# Editing a nanobody against an LGFP repeat-containing protein

Target, an LGFP repeat-containing protein from Mycobacteriaceae: MAPSSTGAAPTSTQIAGKNGTEYTVEGPILAKWETLNDEQKKDLGAPYDNQKNTLDNSGVYQQYDGGVLIYRNGGPVYLVWGKIRDAWNDNQASQGKLGYPTADEMKEPDGSYKSTFEHGTITWKEGDEKATVTAS

Starting nanobody: QVQLQESGGGLVQPGGSLRLSCAASGSSISRYPMGWYRQPPGKQREWVATISRSGDTNYADSVKGRFAISRDNAKNTVYLQMNDLKPEDTAVYYCNAFWDMEASWGQGTQVTVSS

Predicted complex (target, then binder):
Amino acid sequence: MAPSSTGAAPTSTQIAGKNGTEYTVEGPILAKWETLNDEQKKDLGAPYDNQKNTLDNSGVYQQYDGGVLIYRNGGPVYLVWGKIRDAWNDNQASQGKLGYPTADEMKEPDGSYKSTFEHGTITWKEGDEKATVTAS
Amino acid sequence: QVQLQESGGGLVQPGGSLRLSCAASGSSISRYPMGWYRQPPGKQREWVATISRSGDTNYADSVKGRFAISRDNAKNTVYLQMNDLKPEDTAVYYCNAFWDMEASWGQGTQVTVSS
């Protein structure tokens, strides 16, 4: 991981969560958060905790009302949210068979949403109760 | 918030079977994906099996076909049926409840497979 702070925005900031508690958003997660457009920030909502290491210490994440920002150490930060996040959590998230996300969620030509992970994909079509997991 | 307690471990001969139980209290397991992990002597804890909230199961290659995870939400209990046990299955077995990047763990139950 090689973030730049040369002539750049601060490497950490405080963002108020629900009920006014402030949480630190910092490092690569802050850099990623700053790339989100207004609609994405609205959908992601506020953080509700400081960043934490994953259980095996192979990555870092921060929880938000609408999703999670997460990276494997040395890699880029990605956003996982919505029904795809639910299915990923059902499979133990980064600690399970799918591993870490390798891209942000993308809208497919057929209108469904797809997220890619180290060892598979999760797709969700709006209106479905739950997403579909395909392990590789 | 959820508390987990494993039971059913013991000493068994190669080729034998054991059924582990993971009883939960403090919260319903229906809210959580559940898993079994094991820590062999002198090694790191390793994944064995997971079961989603809807009952979808996944297994490590080393146990596939020999172990079966199941959940009984009404009894608030998760099971690991272990068949055709081998000496390399010797470990402390832990269950967990996982959600949103966090886990609750039981205290573990010892399984020893020895001739």

The site centres on the target's helical R85 and W88–N91 and the following loop, Q92–K97. Strand residues, including Y61, Q63, V68 and I70, and loop residues Y48, K52 and L55 complete much of it.

All structures and binding effects here are computed, not measured. Numbering is sequential along each chain, without an antibody scheme. Each step edits the working design, the best nanobody so far.

## Step 1: N58Y, W99N, M101F

In CDR2, N58 hydrogen-bonds to target K97. In CDR3, W99 rests on target N89, and M101 against target Y61, I70, W88 and A93. What happens when all three change?

Result: Predicted affinity falls sharply. No reliable pose emerges, and the three effects cannot be separated.

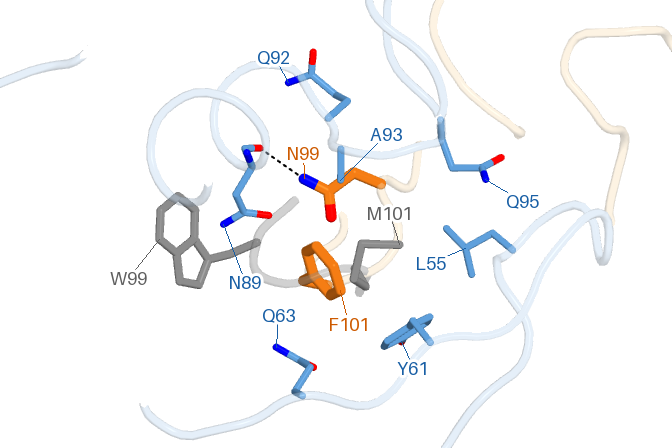
M101F and W99N near target Y61, Q63 and N89, with old side chains gray, new ones orange and target residues blue. In every panel, a dashed line is a polar contact in that particular model; the text goes by what most predictions agree on, which may be fewer bonds.

## Step 2: N96E, D100L

CDR3's N96 grazes target Q92, while D100 forms a salt bridge with target R85 and hydrogen bonds with Q63 and N89. How do glutamate and leucine fare?

Result: The pair is predicted to be very damaging, and the pose is uncertain. Leucine's side chain cannot hydrogen-bond, a plausible cost here, though N96E may contribute.

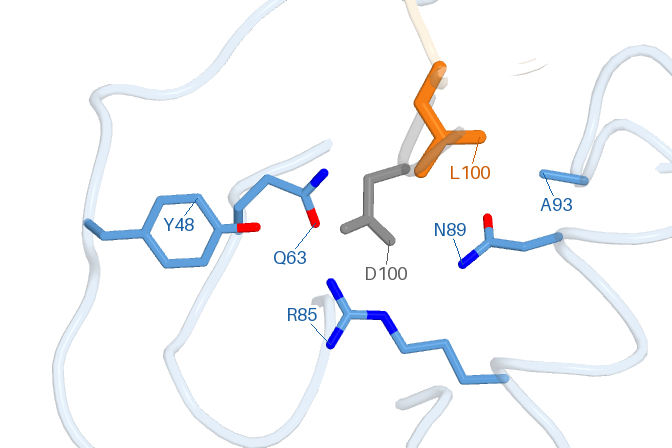
D100L, overlaid on the earlier pose, near target Q63, R85 and N89.

## Step 3: W99Y, E102R

W99 lies against target N89. Nearby, E102 pairs with target K52 but also approaches the like-charged D49. What do a smaller ring and a reversed charge bring?

Result: They are expected to reduce affinity, with no dependable pose. Arginine may be repelled by target K52, but neither edit is isolated.

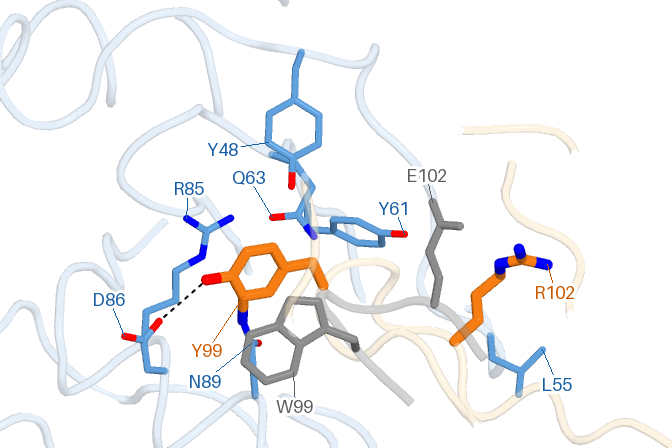
E102R and W99Y near target L55, Y61 and N89.

## Step 4: F98I

CDR3's F98 contacts target L55, Q92 and A93. Can isoleucine take its place?

Result: Predicted affinity drops steeply, and the nanobody cannot be placed with confidence. This patch probably needs a broad ring, which a smaller, branched side chain cannot supply.

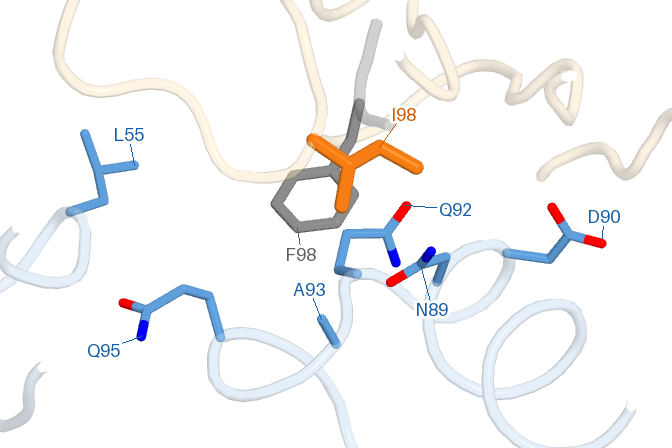
F98I beside target L55, Q92 and A93.

## Step 5: N58T, D100E

N58 bonds to target K97, and D100 to target Q63, R85 and N89. Do two conservative edits matter?

Result: They are expected to reduce affinity greatly, leaving the pose unresolved. Glutamate's extra carbon may misalign the polar contacts, or threonine may fall short of target K97.

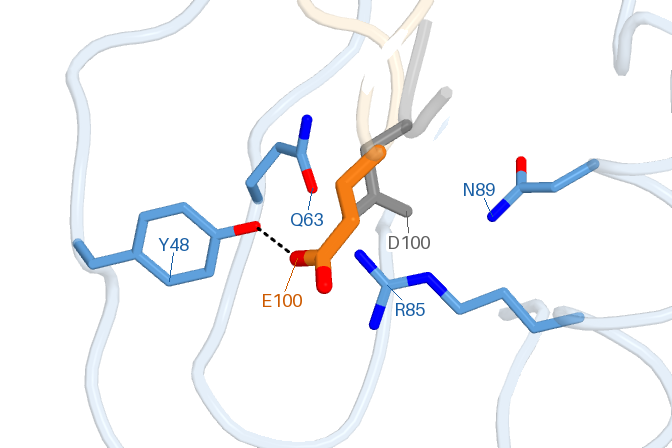
D100E beside target Q63, R85 and N89.

## Step 6: P33V, W99V, E102K

CDR1's P33 touches target D90, W99 touches target N89, and E102 pairs with target K52. What follows from two valines and a lysine?

Result: The set is predicted to be severely damaging, with no trustworthy pose. Charge reversal at 102 is again a suspect, but so is either valine.

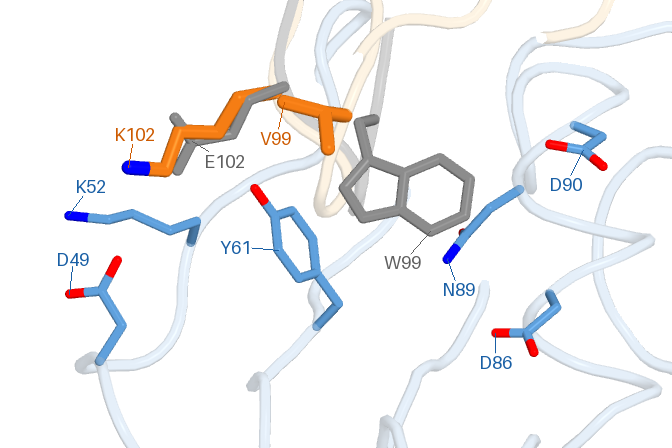
E102K and W99V near target D49, K52 and N89.

## Step 7: G35R, T50N, R53Q

CDR1's G35 brushes target Q92. In CDR2, T50 rests on that same glutamine and R53 forms a salt bridge with target D90. How does this trio behave?

Result: Predicted affinity falls a long way, and no clear pose remains. Glutamine cannot keep the salt bridge, and arginine at 35 may crowd target Q92.

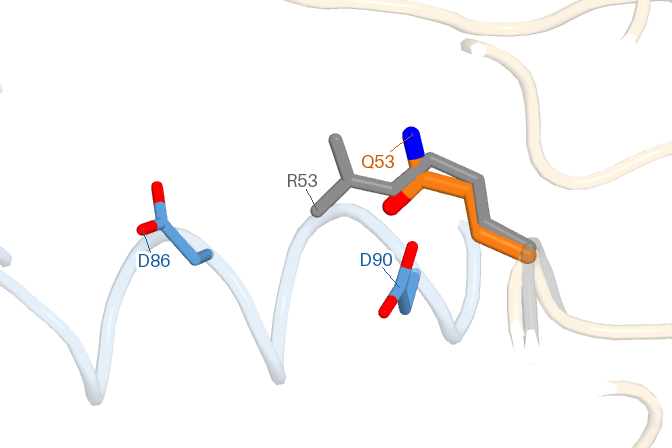
R53Q, overlaid on the earlier pose, near target D86 and D90.

## Step 8: R53K

R53 lies against target D90 and pairs with its charge. Is lysine equivalent?

Result: The edit is expected to reduce affinity, and the pose is doubtful. Charge alone seems insufficient; arginine's flat, branched tip may engage the carboxylate better.

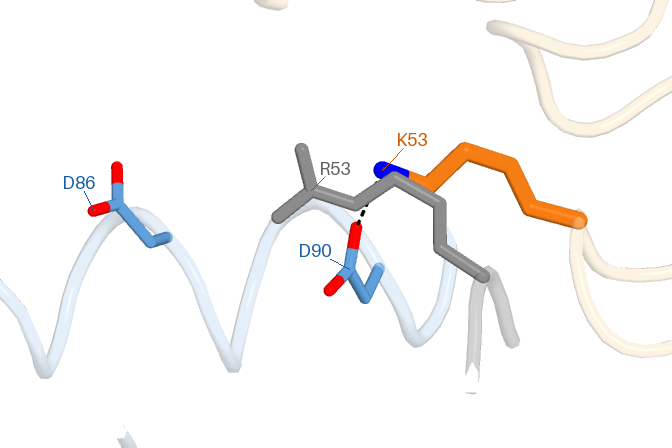
R53K beside target D86 and D90.

## Step 9: S52T

CDR2's S52 only skims target D90. What does an added methyl group do?

Result: Predicted affinity rises, and S52T enters the working design. T52 sits against target D90, and the backbone of nanobody M34 gains a hydrogen bond to target Q92. The methyl probably fills a small gap.

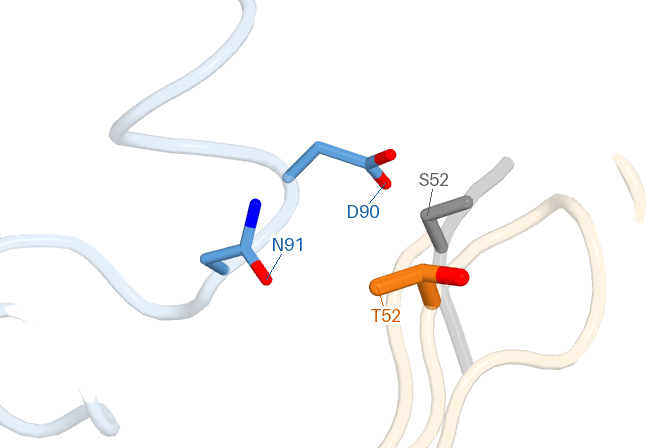
S52T beside target D90 and N91.

## Step 10: N58Y

N58 now simply rests on target K97. How does tyrosine fare as the only edit?

Result: It is predicted to be highly damaging in this design. Without a reliable pose, the contacts offer no explanation.

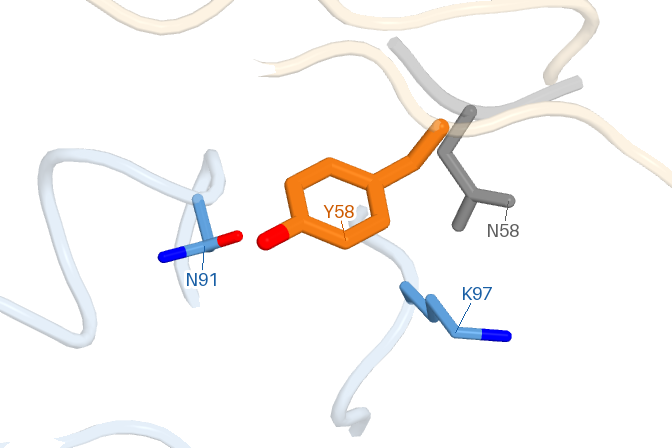
N58Y beside target N91 and K97.

## Step 11: P33E, R53Q, D100L

P33 and R53 both meet target D90, while D100 bonds to target Q63, R85 and N89. What if all three are replaced?

Result: Predicted affinity plunges, and the pose is undetermined. Two salt bridges become impossible and a new acid may face target D90; any of these could contribute.

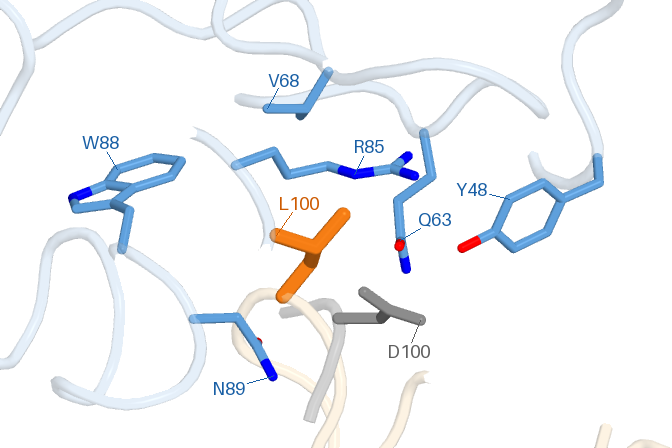
D100L near target Q63, R85 and N89.

## Step 12: S30T, M101F

CDR1's S30 makes no lasting contact. M101 lies against target Y61 and W88, with a backbone hydrogen bond to Y61. What do threonine and phenylalanine change?

Result: The pair is expected to enhance affinity, and both are kept. F101 contacts target Y61, Q63, V68, I70, W88 and A93, while T30 stays clear. Nanobody F98 reaches target Q95, though the M34 bond disappears. Fuller packing of a largely hydrophobic pocket is the likely reason, although M101F is not tested alone. Its presence in step 1 suggests the other edits hurt there.

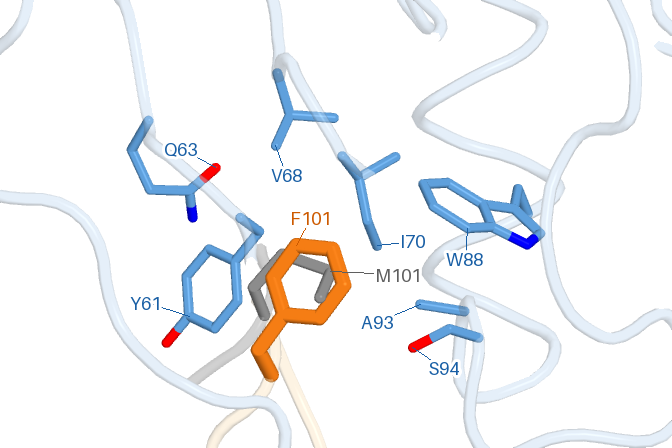
M101F among target Y61, V68, I70, W88 and A93.

## Step 13: N58Y, F98W

N58 hydrogen-bonds to target K97, and F98 touches target L55, Q92, A93 and Q95. Is there room for two larger side chains?

Result: The combination is predicted to be advantageous and joins the working design. Y58 spreads over target N91, K97, V133 and A135. W98 keeps the old contacts and adds packing and hydrogen bonds with target N89, which loses its contact with nanobody W99 and its bond to D100. Framework Y37 now bonds to target Q92, and framework W47 meets target G96 and K97. Given step 10, tyrosine's fit probably depends on F98W, the step 12 edits, or both.

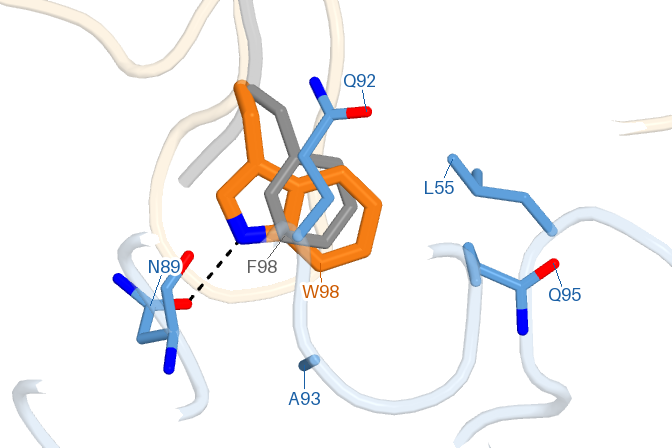
F98W beside target L55, N89, Q92, A93 and Q95.

## Step 14: Y58A, D100G

Y58 covers target N91, K97, V133 and A135. D100 bonds to target Y48, Q63 and R85. What happens when both are trimmed?

Result: A large fall in affinity is predicted. The pose shifts: A58 loses steady contact, G100 makes only a backbone bond to target N89, and the nanobody's Y37 and W47 contacts vanish. New contacts, including a salt bridge from nanobody D56 to target K130, apparently cannot compensate.

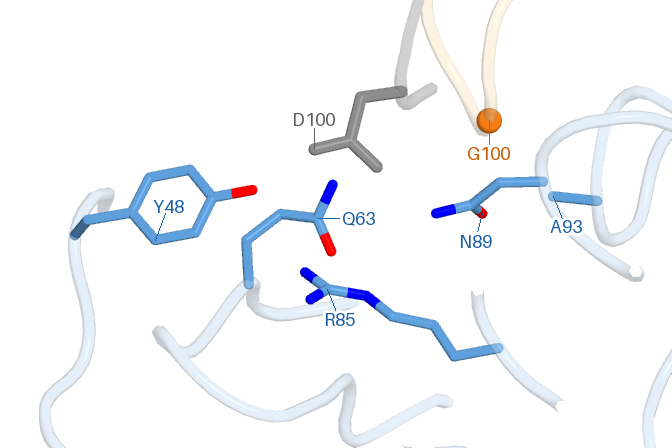
D100G near target Y48, Q63, R85 and N89.

## Step 15: I29V, R31D, D100N

CDR1's I29 and R31 have no steady target contact, whereas D100 engages target Y48, Q63 and R85. How do these edits, two of them altering charge, play out?

Result: They are expected to reduce affinity substantially. N100 bonds to target Q63 and N89 but loses Y48 and R85. V29 and D31 remain out of contact, though they might alter CDR1's shape or electrostatics. The cause is unresolved.

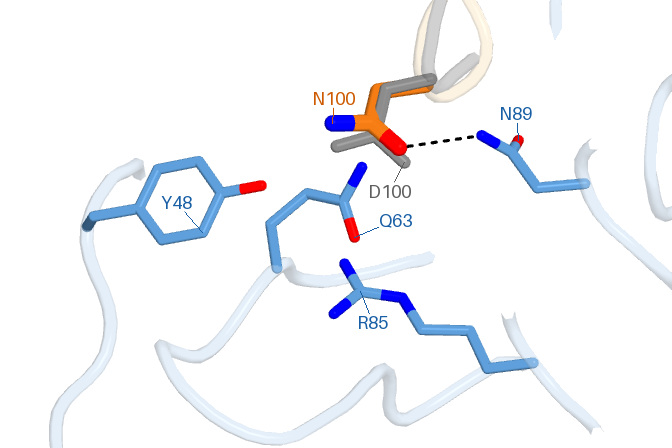
D100N beside target Y48, Q63, R85 and N89.

## Step 16: Y59T, W99H, D100N

CDR2's Y59 grazes target K97, W99 no longer holds a contact, and D100 bonds to target Y48, Q63 and R85. How does asparagine fare in this company?

Result: Predicted affinity rises, and all three edits are kept. N100 hydrogen-bonds to target Y48 and Q63, and the backbone of nanobody P33 bonds to target Q92. T59 still only grazes the target, and H99 stays clear. The contacts do not fully explain the gain, but the R85 salt bridge appears dispensable here, so its loss alone is unlikely to explain step 15.

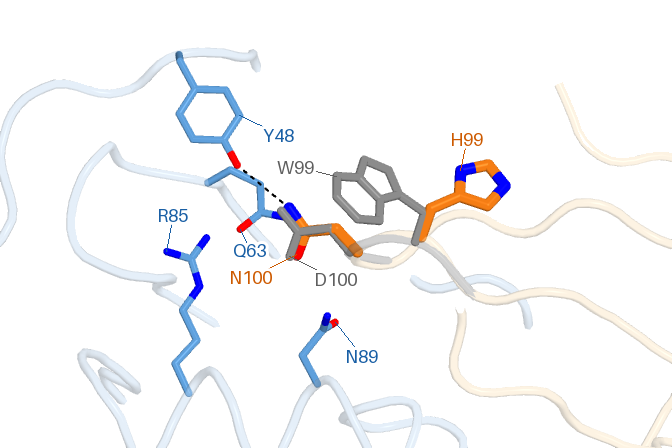
D100N and W99H near target Y48, Q63, R85 and N89.

## The final design

The best design overall: QVQLQESGGGLVQPGGSLRLSCAASGSSITRYPMGWYRQPPGKQREWVATITRSGDTYTADSVKGRFAISRDNAKNTVYLQMNDLKPEDTAVYYCNAWHNFEASWGQGTQVTVSS

It carries S30T, S52T, N58Y, Y59T, F98W, W99H, D100N and M101F. Its predicted affinity is far above the start's, and its interface is modelled with confidence.

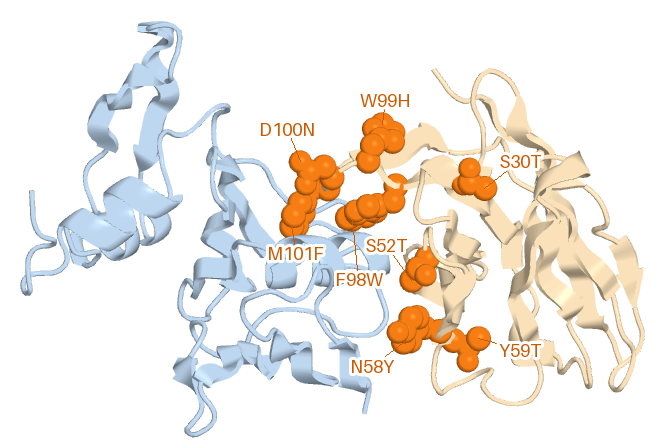
The final complex, with the target pale blue, the nanobody pale orange and changed side chains as orange spheres.

## What this target wants

The predictions favor aromatic side chains in CDR3: tryptophan at 98, over target L55, N89 and Q92–Q95, and phenylalanine at 101, against target Y61, V68, I70, W88 and A93. Tyrosine at 58, reaching target V133 and A135, is favored only in designs carrying both.

Around target D90, they favor arginine at 53 and threonine at 52, with P33 alongside. Position 100 appears to need a short hydrogen-bonding side chain facing target Q63: aspartate or, in a suitable context, asparagine. The final model also pairs nanobody E102 with target K52 and nanobody D61 with target K97, while nanobody Y37, T50 and N96 hydrogen-bond to target Q92.

The predictions argue against isoleucine at 98 and lysine at 53. Leucine, glutamate or glycine at 100 and positive charge at 102 also look unfavorable, though each appears only alongside other edits.